The site on this target, a VOC domain-containing protein from Mycobacteriaceae, poses a mixed chemical problem. A binder has to cover a helix rich in small side chains, a loop with polar backbone groups, and strands where hydrophobic residues sit beside charged ones. All structures and outcomes here are computed predictions, not experimental measurements.

Target sequence: MTSGHRLTHVGLCVRDIERSTEFYCAAMGFVKVRQMYVDDDATARLLDVDDLVLELVYLERDGVRLELLGYARPGTIGATGPRAMNALGFTHLSFRVDDVDALAGTIVAHGGQLLAGRTVIFSGKSRGLMLTDPDGNLLELIERTPPS

Starting minibinder, 93 residues: GKLSIEDVKGVSPEERKIFRPHQANYVKGLKELENAPEKQLKDYFEVILRILKKFFPKFFPEFAKILLGDTKEVLGEEKAKIFKKTYEDVYSQ

Backbone model:
């Protein structure tokens, strides 16, 4: 490790942390590596969230750490539905996928959604699918090999 | 009436539990595609049908018929013919 600084994780706010933990582990192949509860005043000031009761779950795969944030208090805010890709901000997670049918079906079985308007079969027969997790966060699947 | 999963004999409780979110996701997607070009409809139908075949190989024809009914209801008979043609292509492969 360097002495300067280190990227540790990307944070994702979710409405139901137990549901999202199950989704990312069972459907998306992440491994839960840490869980903690936070309700101290210093963290509340750092995050600028009054009356904070926060659960954090840290998930890993492929050298990436995803931090799920569940605000038991004061709860979550924000728009429903999937974001536009050209809106400012973090947009999606992307996966190169050997068996797109299996993964997309698993995502739907665990409360995700396949976005009909963002479903394509490219000229080389490989597929590009945009899905959501249970909160509408975007998951892009790019097929590594066309189905045979 | 329209065919429902309760009309299909031999479906286990677990298969019903798994199928319901797939059907709900499909119906929601159909509403997004009411004015989509035929190519976009075919792509979506093919993806859905391949997923259905993967997850429900024993009941693929019956469950596809349920989704055909949903397609007729949401998009009408013309688009349902596209679904049926796509089903035939996926079934044969």
């Amino acid at each position: 490790m360097t002495s300067g600084h280190r990227l540790t994780h990307v944070g994702l706010c979710v409405r139901d942390i137990e549901r999202s933990t199950e989704f990312y582990c069972a459907a998306m192949g992440f491994v839960k590596v840490r869980q903690m509860y936070v309700d101290d005043d210093a963290t509340a000031r750092l995050l600028d969230v009054d009356d904070l009761v926060l659960e954090l779950v840290y998930l890993e795969r492929d050298g990436v750490r995803l931090e799920l944030l569940g605000y038991a208090r004061p709860g979550t805010i924000g728009a429903t539905g999937p974001r536009a890709m050209n809106a400012l901000g973090f947009t999606h997670l992307s996966f190169r996928v050997d068996d797109v049918d299996a993964l997309a079906g698993t995502i739907v079985a665990h409360g995700g959604q396949l976005l009909a308007g963002r479903t394509v079969i490219f000229s080389g027969k490989s597929r590009g699918l945009m899905l959501t997790d249970p909160d509408g966060n975007l998951l892009e699947l790019i097929e590594r090999t066309p189905p045979s | 009436g329209k065919l429902s999963i309760e009309d299909v004999k031999g479906v286990s409780p677990e298969e019903r539990k798994i199928f319901r979110p797939h059907q709900a996701n499909y119906v929601k997607g159909l509403k997004e595609l009411e004015n989509a070009p035929e190519k976009q409809l075919k792509d979506y139908f093919e993806v859905i049908l391949r997923i259905l075949k993967k997850f429900f190989p024993k009941f693929f024809p019956e469950f596809a018929k349920i989704l055909l009914g949903d397609t007729k209801e949401v998009l009408g008979e013309e688009k349902a013919k596209i679904f049926k043609k796509t089903y035939e292509d996926v079934y044969s492969q």

Binder helix 1 runs from the target helix to the loop around target Leu114 and Ala116. Binder helix 2 reaches from the strand bearing target Ile121 to target Asp101 and Gly105. Each mutant is built on and compared with the baseline, the best design so far, and a change is carried forward only if it ranks better.

## Mutant 1: L68V

L68V, in binder helix 3, ranks about the same as the starting baseline. Neither leucine nor the smaller valine keeps in contact with the target, which probably explains the tolerance.

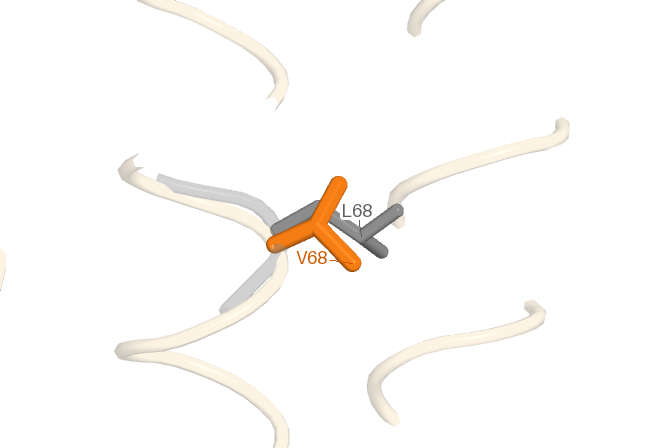
L68V, with the old side chain gray and the new one orange; target residues, blue in close-ups, are too distant to appear. In every panel, a dashed line is a polar contact in that particular model; some don't hold up in repeat predictions, and the text doesn't count them.

## Mutant 2: Y44Q

With Y44Q, in binder helix 2, predicted affinity decreases. Tyr44 lies against target Leu114, Ala116 and Thr119, while glutamine keeps only Ala116 and adds a hydrogen bond to the Gly117 backbone. Binder Asp43 also loses its bond to the target Ile121 backbone. The new polar contact seems a poor trade for the ring's broad surface.

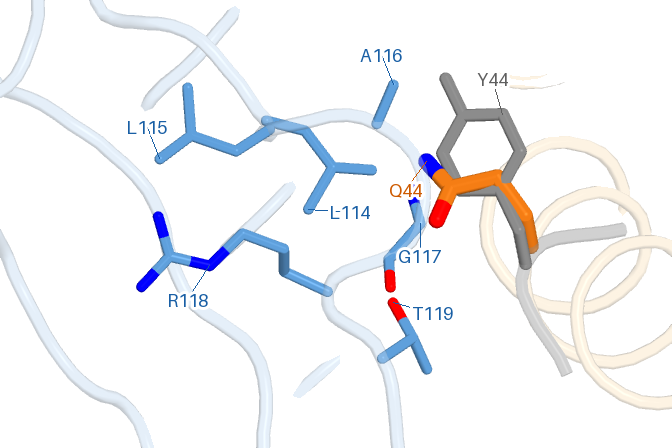
Y44Q beside target Leu114 through Thr119.

## Mutant 3: L33F

L33F, in binder helix 1, ranks far worse. Leu33 rests on target Ala116, and phenylalanine reaches Gly117 too. However, binder Tyr44 leaves target Thr119, and binder Asp43 and Glu46 lose contacts with target Ile121. The larger ring may keep helix 2 from settling on the strand.

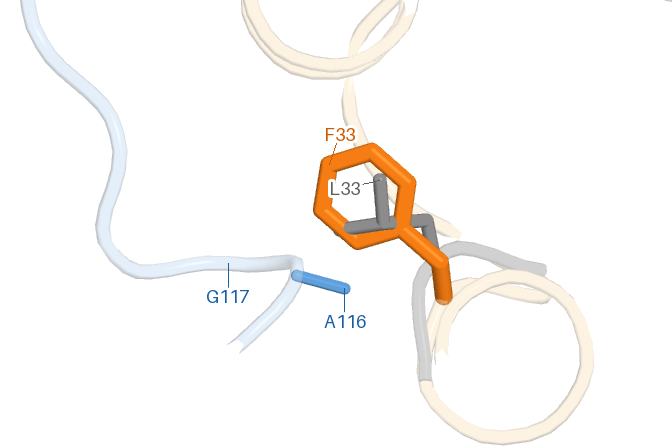
L33F with target Ala116 and Gly117.

## Mutant 4: E32Y

Predicted affinity decreases sharply with E32Y, in binder helix 1. Glu32 hydrogen-bonds to the backbone of target Ala116, whereas tyrosine only grazes that residue. A carboxylate is a good acceptor for backbone NH groups, a role the bulky phenol apparently cannot fill here.

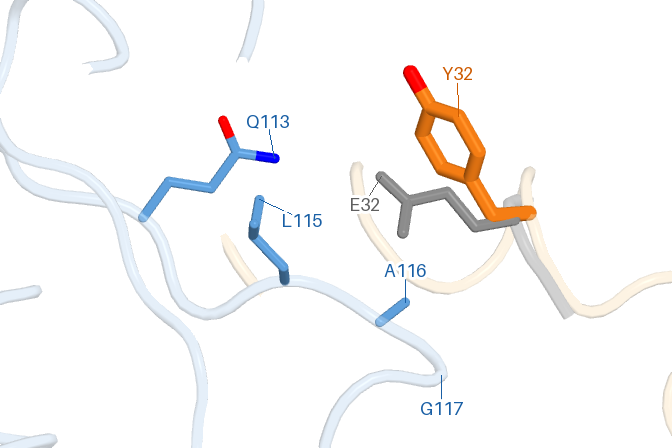
E32Y near target Gln113, Ala116 and Gly117.

## Mutant 5: N25F

The helix 1 change N25F ranks far worse. Binder Asn25 fits against target Val108, Gln113 and Leu114 and hydrogen-bonds to the Leu114 backbone. The mutant cannot be placed reliably, so its contacts are unknown, but phenylalanine has no side-chain group for that bond and may be too large.

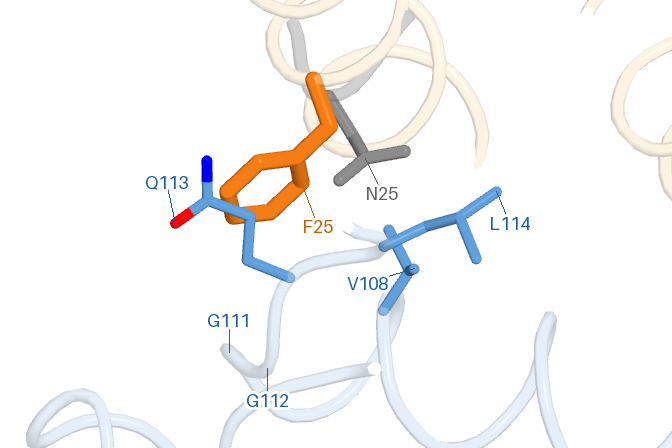
N25F with target Val108, Gln113 and Leu114.

## Mutant 6: K54H

K54H, in binder helix 2, ranks better and becomes the baseline. Lys54 forms a salt bridge with target Asp99 and touches Asp101. Histidine gives up the bridge and lies against both Asp101 and Ala102, while binder Asp43 gains contact with target Val120. A compact ring against the target helix may be worth more than a flexible ion pair competing with water.

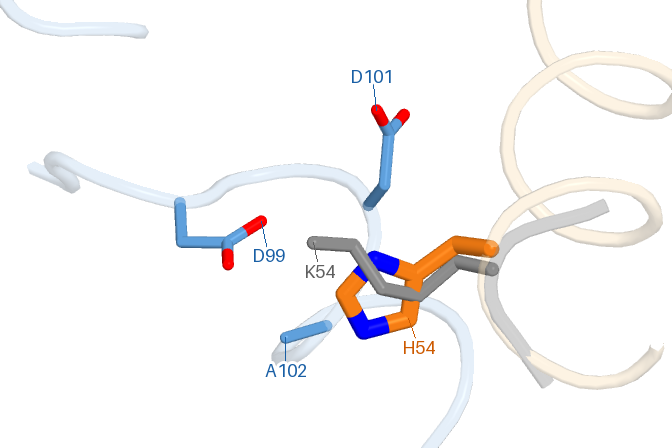
K54H beside target Asp99, Asp101 and Ala102.

## Mutant 7: N25H

N25H brings a large decrease in predicted affinity. Histidine retains asparagine's packing and its bond to the target Leu114 backbone, so local contacts do not explain the result. Elsewhere, binder His22 and Glu32 lose their hydrogen bonds to the target backbone, suggesting that the ring displaces helix 1.

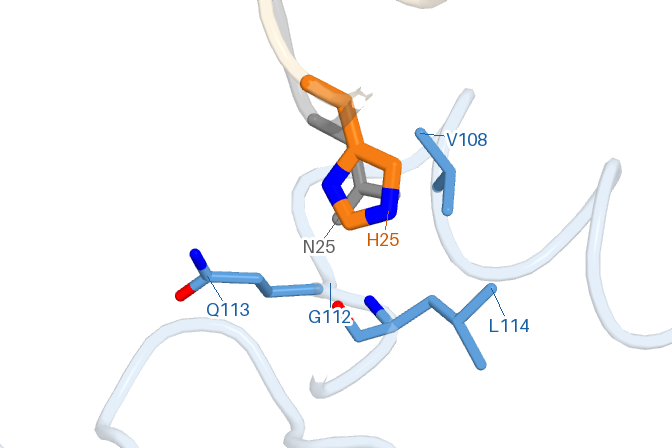
N25H among target Val108, Gln113 and Leu114.

## Mutant 8: T86I

Predicted affinity is essentially unchanged by T86I, in binder helix 4. Neither side chain steadily engages the target. A baseline hydrogen bond from binder Glu32 to the target Gly117 backbone disappears at no evident cost.

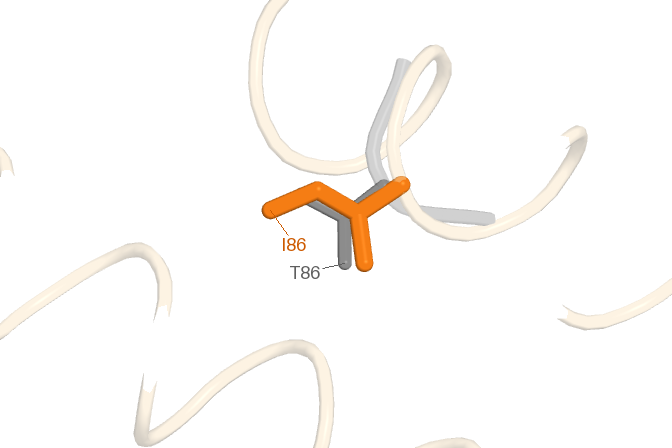
T86I, with no target residue near enough to draw.

## Mutant 9: E32Q

E32Q ranks worse. In this baseline, binder Glu32 bonds to the backbone of both target Ala116 and Gly117, which glutamine merely brushes. Since the two side chains are similar in size, the charged acceptor is probably what holds the loop.

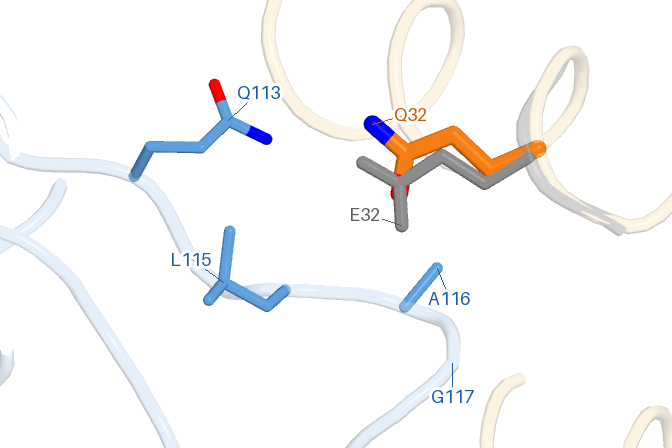
E32Q facing target Ala116 and Gly117.

## Mutant 10: E32K

Reversing the charge with E32K decreases predicted affinity greatly. Lysine loses both backbone bonds and hardly reaches target Ala116, and binder Asp43 and Tyr44 lose contacts too. An ammonium group cannot accept hydrogen bonds, which fits the inferred need for an acceptor.

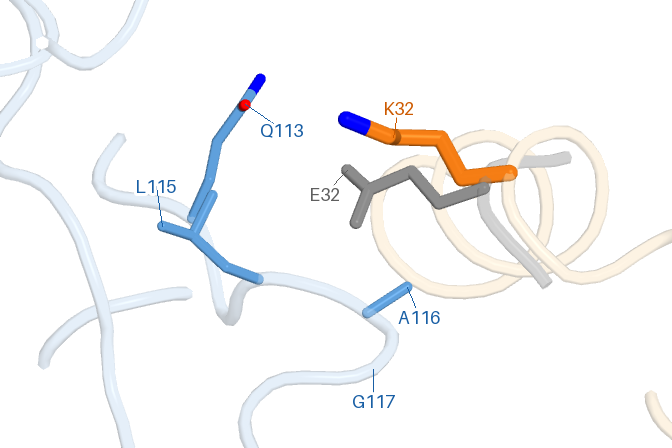
E32K near target Leu115, Ala116 and Gly117.

## Mutant 11: G29E

G29E, in binder helix 1, ranks about level with the baseline and is not kept. Gly29 scarcely meets target Ala116, while glutamate lies along Gln113 through Ala116, bonding to Gln113 and the Ala116 backbone. Binder Asn25 and Tyr44 gain hydrogen bonds as well, but binder Glu32 loses both of its own. The gains and losses may cancel as one glutamate takes over from the other.

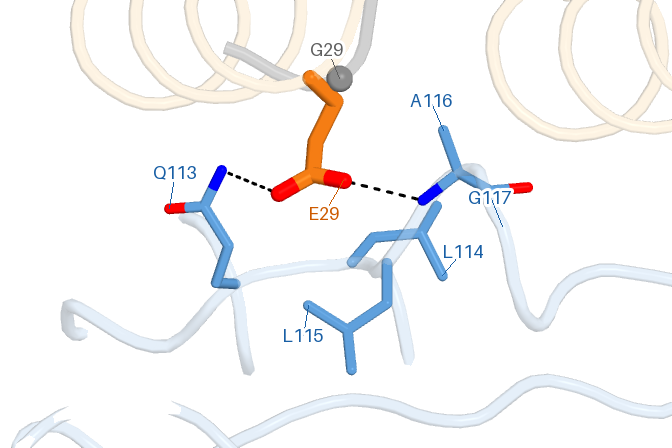
G29E alongside target Gln113 through Gly117.

## Mutant 12: N25I

The N25I mutant ranks far worse. Isoleucine still touches target Val108, Gln113 and Leu114 but cannot make asparagine's backbone bond, and binder Glu32 loses its loop bonds. Hydrophobic contact appears to be no substitute for the small amide.

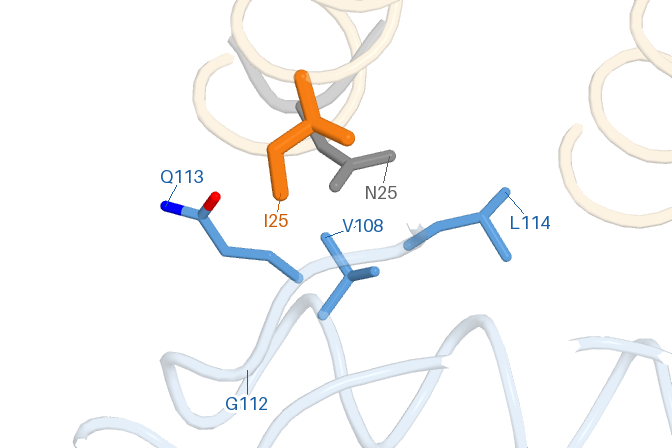
N25I with target Val108, Gln113 and Leu114.

## Mutant 13: E46M

Predicted affinity decreases with E46M, in binder helix 2. Both side chains lean on target Ile121, so methionine finds no new partner. Binder Asp43 loses its contact with target Val120 and its bond to the Ile121 backbone, which suggests an indirect cost, though the cause is uncertain.

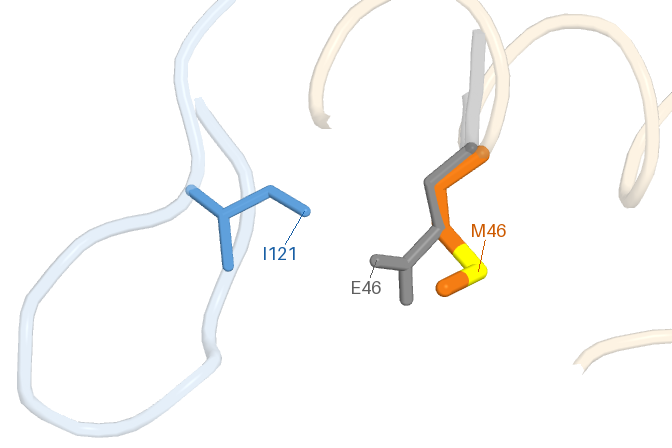
E46M next to target Ile121.

## Mutant 14: E32L

E32L ranks far worse than the baseline. Leucine preserves the packing against target Ala116 but makes neither of glutamate's backbone bonds. Binder Tyr44 also parts from target Thr119, as it does with tyrosine or lysine here. Merely covering the loop seems insufficient.

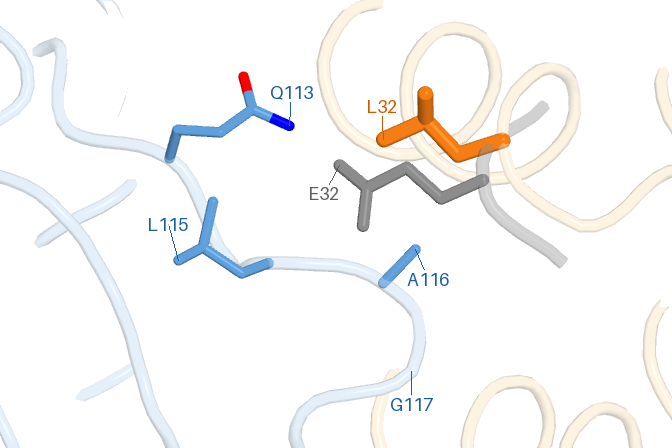
E32L beside target Ala116 and Gly117.

## Mutant 15: F55M

With F55M, in binder helix 2, predicted affinity increases, and the change joins K54H in the baseline. Phe55 touches target Ala102 and Gly105, while methionine touches only Gly105, and some contacts elsewhere drop out. The contacts do not explain the gain, although a flexible chain might fit this helix face more easily than a rigid ring.

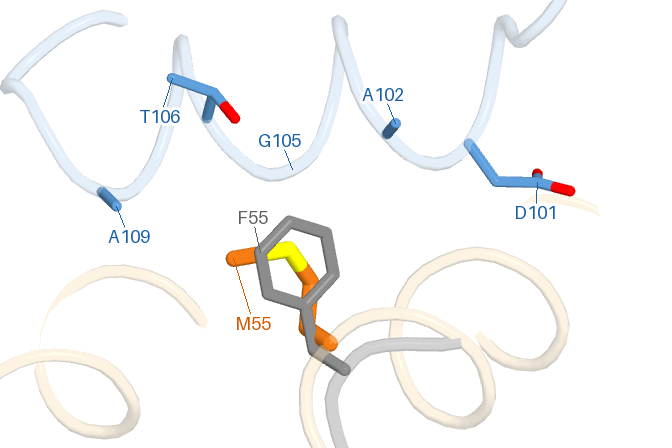
F55M against target Ala102, Gly105 and Thr106.

## Mutant 16: N25E

N25E decreases predicted affinity steeply. Binder Asn25 touches target Leu114 and bonds to its backbone, but glutamate only skims Gln113, Leu114 and Ala116. It is longer and lacks the amide's hydrogen-bond donor, and either difference could spoil the fit.

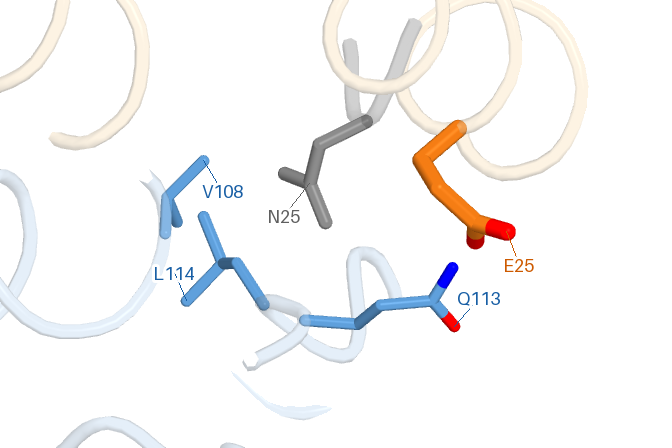
N25E near target Val108, Gln113 and Leu114.

## Mutant 17: V47S

V47S, in binder helix 2, ranks far worse. Val47 nestles among target Thr119, Ile121, Arg127 and Leu129, of which serine keeps only Thr119. Binder Asp43, Tyr44 and Glu46 also lose packing against the strand. A small polar side chain probably leaves this largely nonpolar patch underfilled.

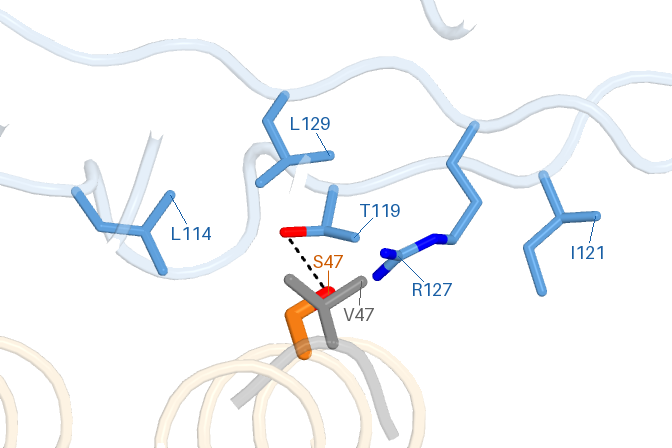
V47S with target Thr119, Ile121, Arg127 and Leu129.

## The final design

The best design carries K54H and F55M, ranks better than the start, and has a confidently predicted interface.

Final sequence: GKLSIEDVKGVSPEERKIFRPHQANYVKGLKELENAPEKQLKDYFEVILRILKHMFPKFFPEFAKILLGDTKEVLGEEKAKIFKKTYEDVYSQ

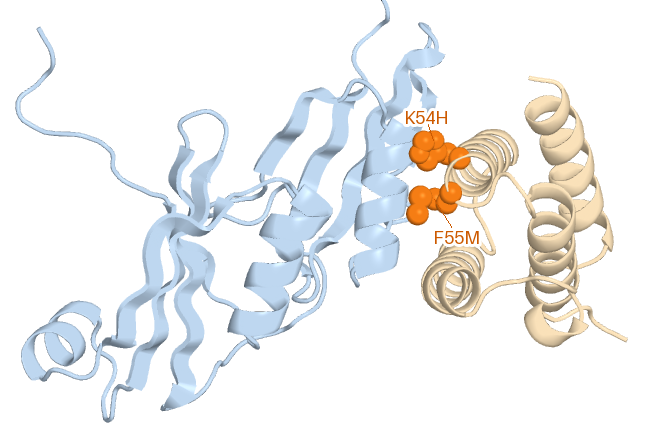
The final complex, with the target pale blue, the binder pale orange, and the K54H and F55M side chains as orange spheres.

## What this target wants

At the target loop, the predictions favor precisely placed partners for the backbone. Binder position 25 prefers asparagine against target Leu114, over phenylalanine, histidine, isoleucine or glutamate. Binder position 32 prefers glutamate against target Ala116, with glutamine ranking worse and tyrosine, lysine and leucine far worse.

For packing, the predictions favor binder Leu33 on target Ala116, the ring of binder Tyr44 between loop and strand, and the compact, nonpolar binder Val47 on the strands. Binder Glu46 is preferred to methionine. Against the target helix, histidine at binder position 54 and methionine at 55 each increase predicted affinity.

The predictions argue against extra bulk at binder positions 25 and 33, removing the carboxylate at 32, and smaller polar replacements at 44 and 47. The changes away from the interface make little difference, and added contacts, as at position 29, need not help when existing ones are lost.